The starting design is a 92-residue minibinder against a Verrucomicrobiaceae protein containing a co-chaperone DjlA N-terminal domain.

Target sequence: MTQESRQAIIELLLLSIYTDDHLSLAEDAVLNQAIETLNWESEEPREEFLSQTFALVRETHPDTAKTQEFFVSRAQAIKAEGCQGEALTWLTKVLGSDGFSATETYVLRKLENIWYPG

Starting binder: PPLPGWEGLSPEEKAERRARYERLAARAEELAAEYVRRINEVPGLSEKEKRAHRHKAAYYYEMLLLYAYKQGIETEEELEAKAAEFYEPLLQ

All structures, and every gain or loss of binding, come from computation and have not been checked by measurement.

The binder lays its second helix across the target. At one end, its His55 rests against target Pro45 and Glu48. In the middle, its Tyr59, Met63 and Leu66 gather around target Phe54, while its Glu62 forms a salt bridge with target Arg58. At the other end, its Lys70 hydrogen-bonds to the target backbone around Asp20. Each variant changes the binder and is compared with the parent, the best design up to that point.

## Variant 1: Leu3Gly, Lys14Glu, Leu66Phe

Binder Leu3 and Lys14 make no lasting contact, while Leu66 touches target Ile17, Tyr18 and Phe54. With these changes, the complex is predicted to strengthen, and the variant becomes the parent. Phe66 keeps those partners and reaches target Ala26, and binder Pro4 now meets target Thr19. The larger ring may fill the hydrophobic patch better, but the three changes cannot be separated.

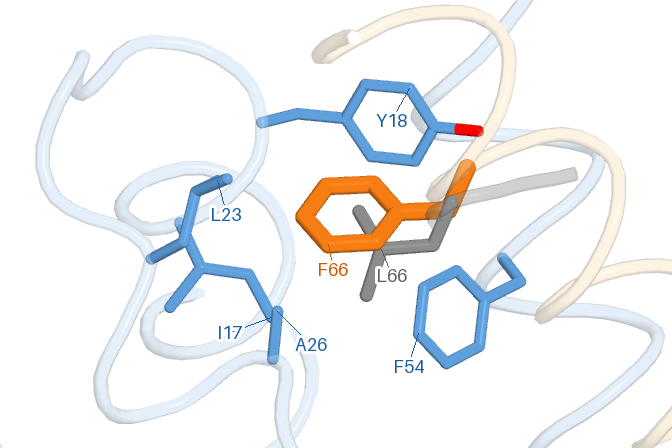
Leu66Phe beside target Ile17, Tyr18 and Phe54, with the old side chain gray, the new one orange and target residues blue. Only one of the repeated predictions is pictured each time, with dashes for its possible hydrogen bonds; only those that persist from model to model count as bonds in the text.

## Variant 2: Pro4Arg, Tyr59His

Binder Pro4 lies against target Thr19 and His61, and Tyr59 against target Glu47, Leu50 and Phe54. The predicted outcome is a loss, so the parent stays. Arg4 only grazes Thr19, and the smaller, more polar His59 gives up Glu47. Either loss of packing could be responsible.

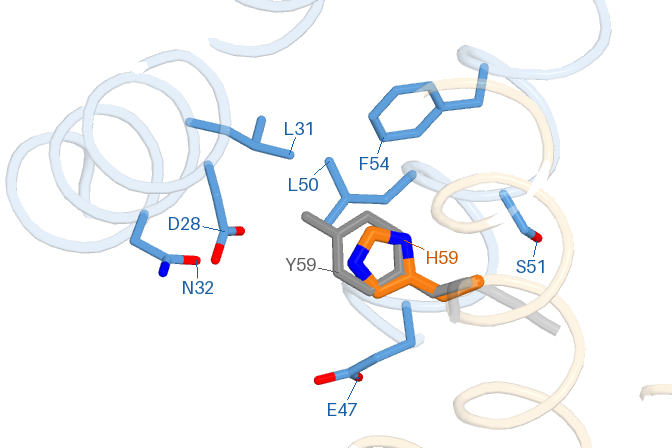
Tyr59His near target Glu47, Leu50 and Phe54.

## Variant 3: Glu62Tyr, Phe66His

Binder Glu62 contacts target Ser51, Phe54 and Ala55 and pairs with Arg58, while Phe66 occupies the hydrophobic patch. Applied to the parent, these changes strongly disfavor predicted binding, and no reliable docking emerges. Tyrosine cannot form the salt bridge, and histidine brings polar atoms into a greasy site, so both are plausible causes.

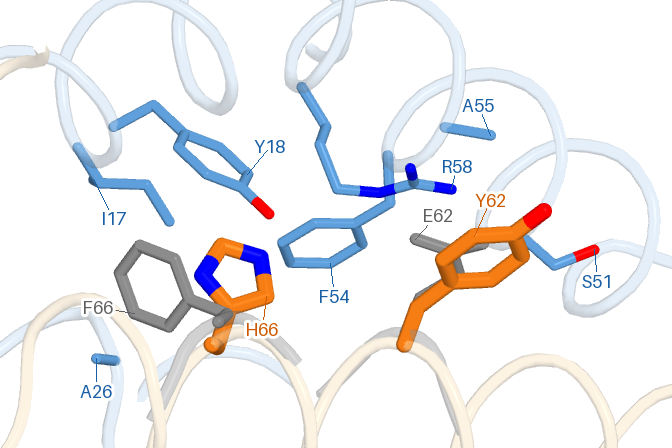
Glu62Tyr and Phe66His overlaid on the parent's pose, near target Tyr18, Phe54 and Arg58.

## Variant 4: Gly5Arg, Tyr59Ile

The backbone of binder Gly5 hydrogen-bonds to target Asp21, and Tyr59 covers target Glu47, Leu50 and Phe54. The computed verdict is strongly destabilizing for binding. Arg5 loses the hydrogen bond and meets target Pro62 instead. Ile59 keeps the tyrosine's partners and adds Ser51, but binder Phe66 parts from Phe54. A rearranged loop or a branched residue in the helix may unsettle the fit.

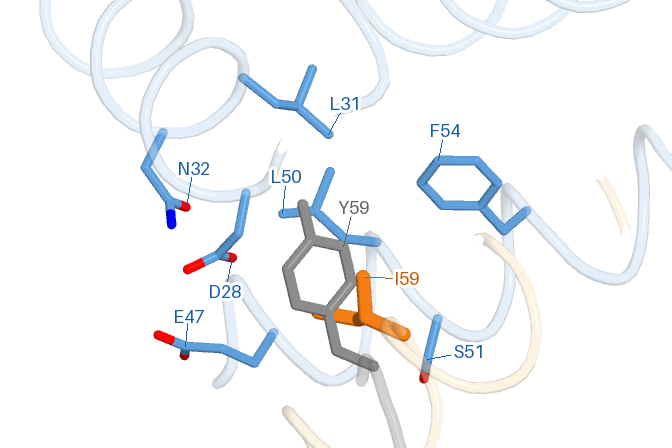
Tyr59Ile near target Leu50, Ser51 and Phe54.

## Variant 5: Lys70Leu

Binder Lys70 hydrogen-bonds to the backbone of target Tyr18 and Asp20 and leans on Leu23. The variant is predicted to bind about as tightly as the parent and is not carried forward. Leu70 touches target Ile17 and Leu23, and binder Tyr67 gains a hydrogen bond to target Asp28. These contacts apparently offset the lysine's lost bonds.

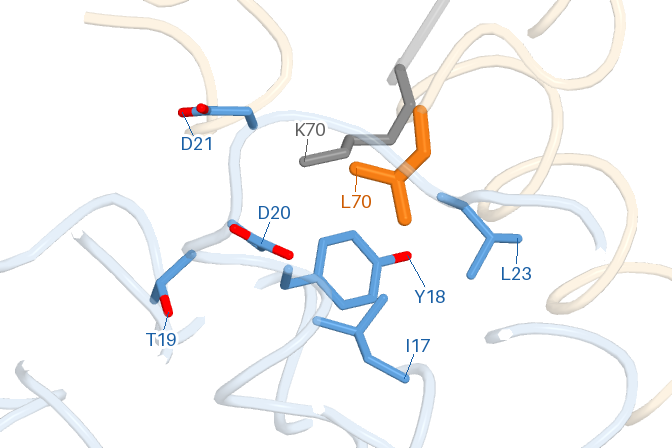
Lys70Leu beside target Ile17, Asp20 and Leu23.

## Variant 6: Tyr21Lys, Glu62Met, Phe66Asn

Binder Tyr21 brushes target Arg58, Glu62 pairs with that arginine, and Phe66 sits among target Ile17, Tyr18 and Phe54. Predicted affinity comes out far behind the parent's, with no dependable placement of the binder. As in variant 3, the salt bridge is removed while position 66 turns polar. Lys21 may also repel Arg58.

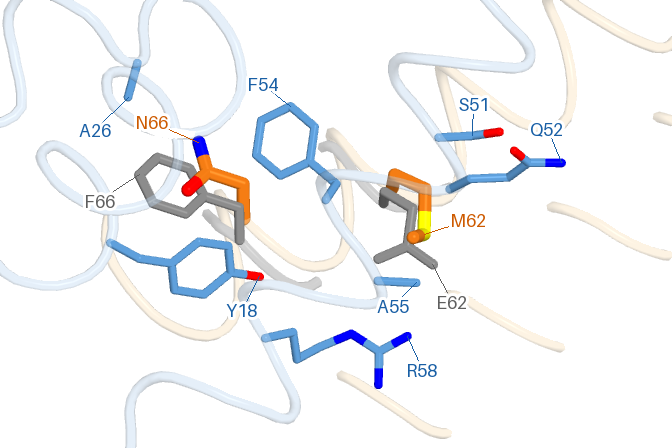
Glu62Met and Phe66Asn overlaid on the parent's pose, near target Tyr18, Phe54 and Arg58.

## Variant 7: Leu65Tyr, Phe66Arg, Tyr69Leu

Binder Leu65 rests against target Arg58, Phe66 fills the hydrophobic patch, and Tyr69 touches target Tyr18 and His61. Owing to these changes, the modelled complex weakens greatly, and its arrangement becomes uncertain. Glu62 is retained here, so keeping it is not enough. Burying a charge at position 66 is probably costly, although both neighboring changes could contribute.

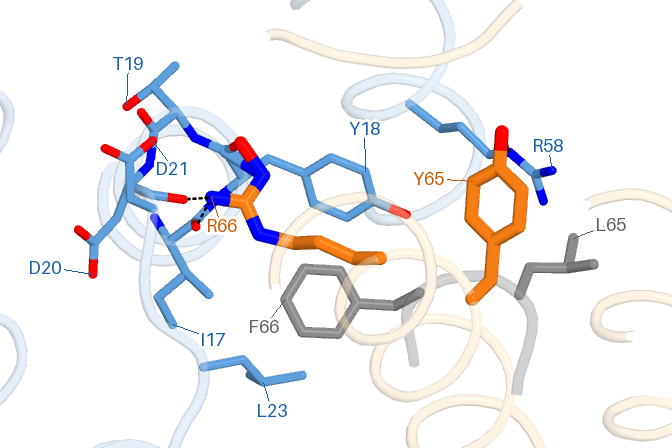
Leu65Tyr and Phe66Arg near target Ile17, Tyr18 and Arg58.

## Variant 8: Met63Lys

Binder Met63 lies against target Phe54. The predicted outcome of this single change is a gain, and the variant becomes the parent. Lys63 hydrogen-bonds to target Asn32, while binder Tyr67 gains contact with target Leu23 and a hydrogen bond to Asp28. Lysine probably suits this boundary because it offers both a long hydrocarbon stem and a charged tip for the polar, acidic surface alongside.

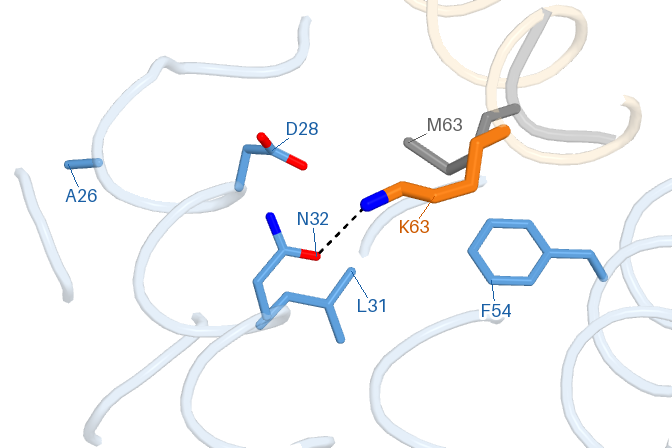
Met63Lys near target Asp28, Asn32 and Phe54.

## Variant 9: Phe66Leu

Binder Phe66 now touches target Leu14, Ile17, Tyr18, Leu23 and Phe54. Restoring leucine is neutral for predicted binding, and the parent keeps phenylalanine. Leu66 retains all these partners except Leu14. The patch seems to accept either hydrophobic side chain, which cautions against crediting the ring for the gain in variant 1.

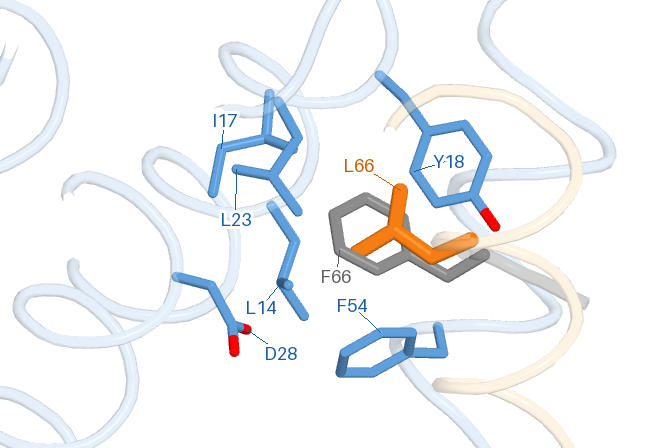
Phe66Leu among target Leu14, Ile17, Tyr18, Leu23 and Phe54.

## Variant 10: His55Phe

Binder His55 sits against target Pro45 and Glu48. The computed verdict is strongly destabilizing for binding. The binder adopts a different pose, with Phe55 against target Leu31, Ile35, Leu50 and Phe54. A nonpolar ring probably suits the acidic edge poorly, and its new hydrophobic contacts do not make up for the original arrangement.

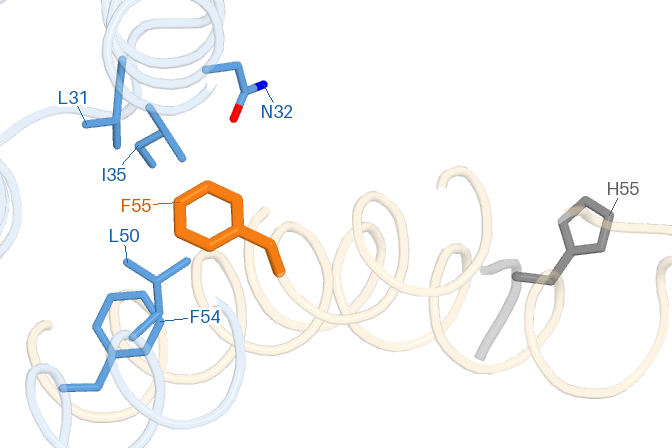
His55Phe near target Leu31, Ile35, Leu50 and Phe54, with the parent overlaid on the variant's pose.

## Variant 11: Pro1His, Gly5Glu, Tyr67Leu

Binder Pro1 touches target Thr67 and Phe71, and Gly5 skims the target's Thr19 to Asp21. Binder Tyr67 contacts target Leu23 and hydrogen-bonds to Asp28. The variant is predicted to bind far less tightly than the parent. All three new residues make only faint contact, although binder Lys63 gains a salt bridge to Asp28. Leu67 cannot hydrogen-bond through its side chain, and Glu5 may be repelled by target Asp20 and Asp21.

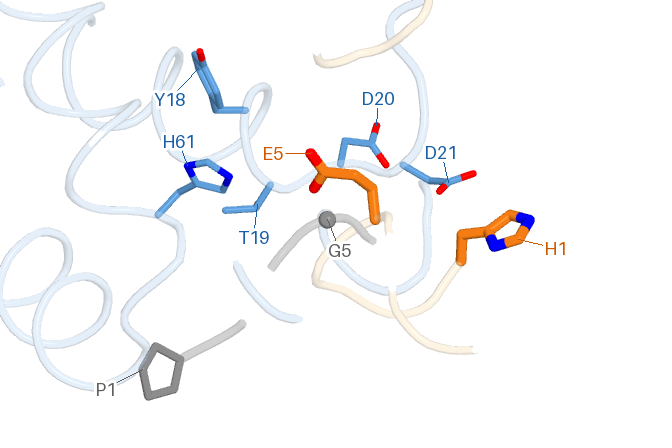
Pro1His and Gly5Glu near target Thr19, Asp20 and Asp21, with the parent overlaid on the variant's pose.

## Variant 12: Gly3Ser, Gly5Leu

Both binder glycines lightly touch the target, Gly3 at Thr19 and Gly5 from Thr19 to Asp21. Predicted affinity comes out far behind the parent's. The pose shifts, and neither new residue holds a contact. Such light contacts hardly explain so large a loss, but the loop may need glycine's small size or backbone freedom.

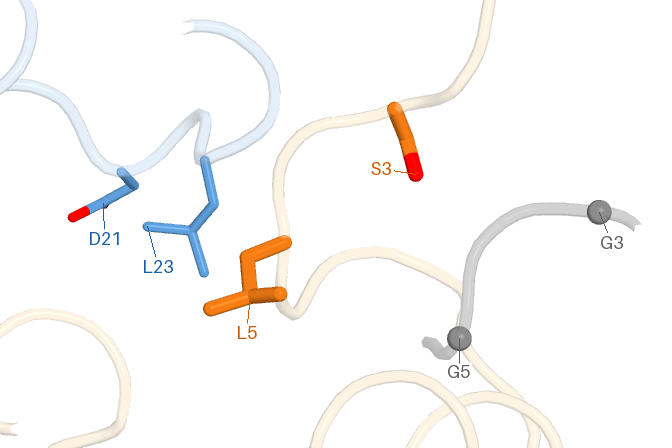
Gly3Ser and Gly5Leu with target Asp21 and Leu23, the parent overlaid on the variant's pose.

## Variant 13: Arg17Pro, Lys56Pro

Binder Arg17 hydrogen-bonds to the backbone of target Asp21, and Lys56 lies against target Glu47. With these changes, the modelled complex weakens. Pro17 loses contact, and Pro56 only grazes Glu47. Both prolines fall within helices, where they cannot donate a backbone hydrogen bond, so distortion may add to the loss of positive charge near acidic residues.

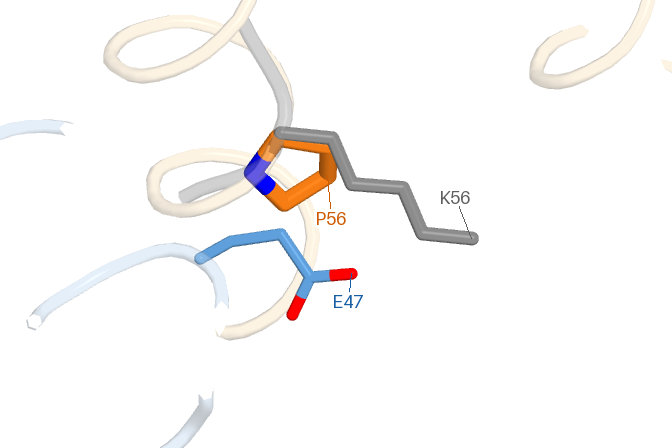
Lys56Pro beside target Glu47.

## Variant 14: Pro1Asn, Tyr67Gln

Binder Pro1 touches target Thr67 and Phe71, while Tyr67 contacts target Leu23 and bonds to Asp28. The predicted outcome is a wash, and the parent stays. Asn1 just reaches target Pro62, and Gln67 brushes Asp28. Neither original residue appears essential, which casts more suspicion on Gly5Glu in variant 11, though the replacements at positions 1 and 67 differ.

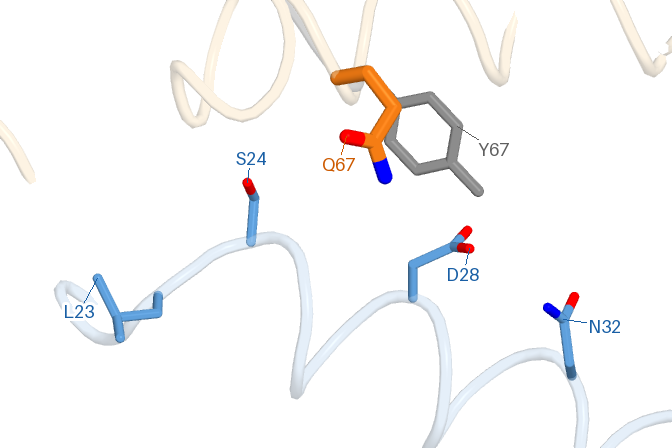
Tyr67Gln near target Leu23, Asp28 and Asn32.

## Variant 15: Phe66Leu, Gly72Leu

Binder Phe66 occupies the patch around target Ile17, Tyr18 and Phe54, while Gly72, in the loop after the second helix, has no lasting partner. Together the changes favor predicted binding, and the variant becomes the parent. Leu66 stays in the patch, and Leu72 reaches target Leu23 and Leu25. Because Phe66Leu alone is neutral in the same parent, the gain most likely comes from Leu72 covering additional hydrophobic surface.

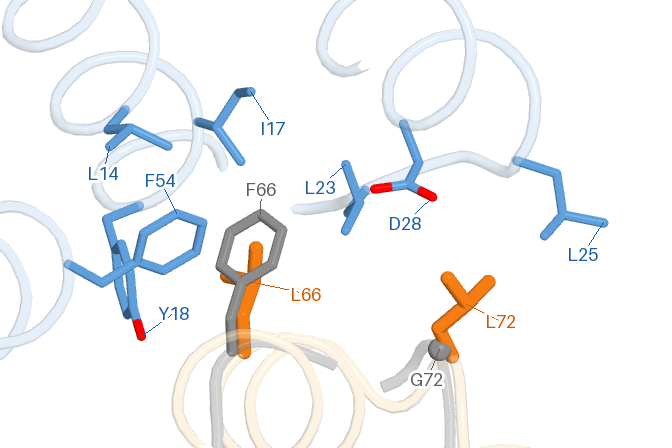
Phe66Leu and Gly72Leu near target Ile17, Leu23, Leu25 and Phe54.

## Variant 16: Gly44Ser, His55Phe

Binder Gly44 lies in a loop without steady partners, and His55 now touches target Pro45, Glu47 and Glu48. The computed verdict is strongly destabilizing for binding, and no trustworthy pose is found. Variant 10 points to Phe55 as the cause, although this pair cannot clear Ser44.

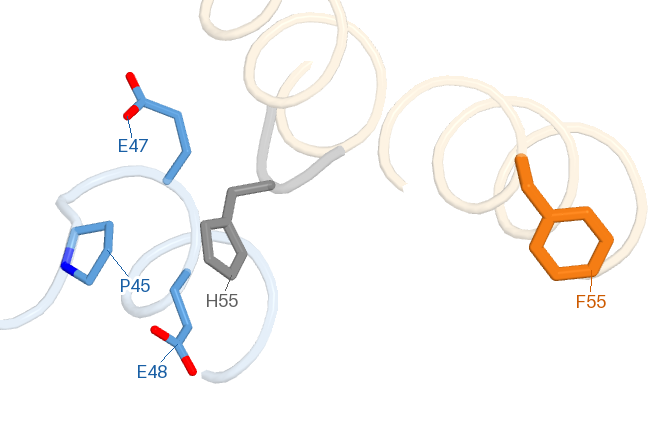
His55Phe overlaid on the parent's pose, near target Pro45, Glu47 and Glu48.

## Variant 17: His53Arg

Binder His53 belongs to the second helix but does not engage the target. The variant is predicted to bind about as tightly as the parent, which is retained. Arg53 finds no partner either, which probably explains why the change matters so little.

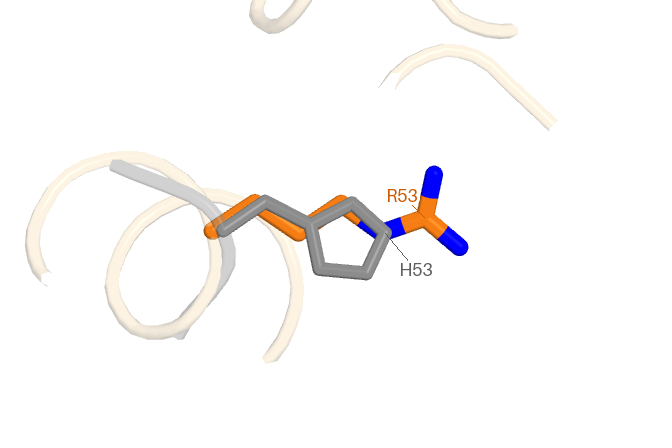
His53Arg, with no target residue close enough to be drawn.

## Variant 18: His55Phe

Binder His55, against target Pro45, Glu47 and Glu48, is now changed alone. Predicted affinity comes out far behind the parent's, and the binder has no convincing placement. Phe55 is thus sufficient for a loss like that of variant 16. Histidine's smaller, polar ring seems better matched to the two glutamates.

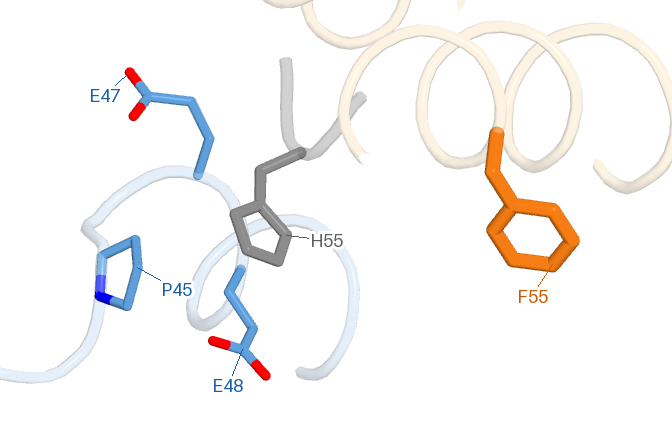
His55Phe superposed on the parent's pose, beside target Pro45, Glu47 and Glu48.

## What the target wants

The best design is variant 15, which has a confidently modelled interface and is predicted to bind far better than the start. It carries Leu3Gly, Lys14Glu, Met63Lys and Gly72Leu, with position 66 back at leucine.

Final binder: PPGPGWEGLSPEEEAERRARYERLAARAEELAAEYVRRINEVPGLSEKEKRAHRHKAAYYYEKLLLYAYKQLIETEEELEAKAAEFYEPLLQ

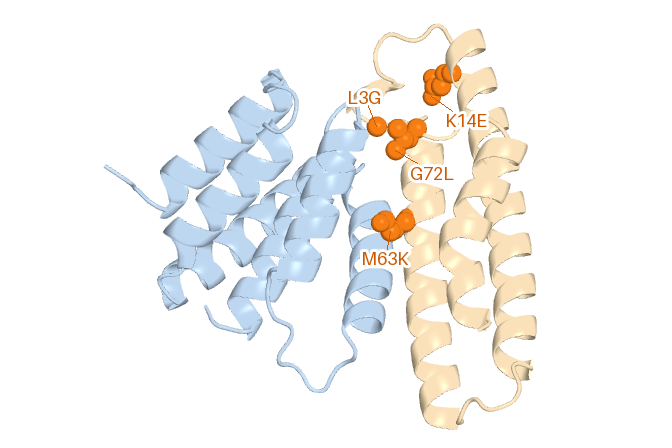
The final complex, with the target pale blue, the binder pale orange and side chains that differ from the start as orange spheres.

The predictions favor a hydrophobic center with polar residues around it. Binder position 66 takes leucine or phenylalanine against target Ile17, Tyr18 and Phe54, with binder Tyr59 covering target Leu50 and Phe54. Leucine at binder position 72 extends the packing to target Leu23 and Leu25. At the margins, the favored binder residues are histidine at 55 beside target Glu47 and Glu48, glutamate at 62 opposite target Arg58, and lysine at 63 reaching target Asn32. Binder positions 53, 67 and 70 allow some latitude.

The clearest thing to avoid is phenylalanine at binder position 55. Polar or charged residues at 66, loss of Glu62 or Tyr59, replacement of Gly5 and prolines within the helices also accompany predicted losses, though always alongside other changes, so their individual costs remain uncertain.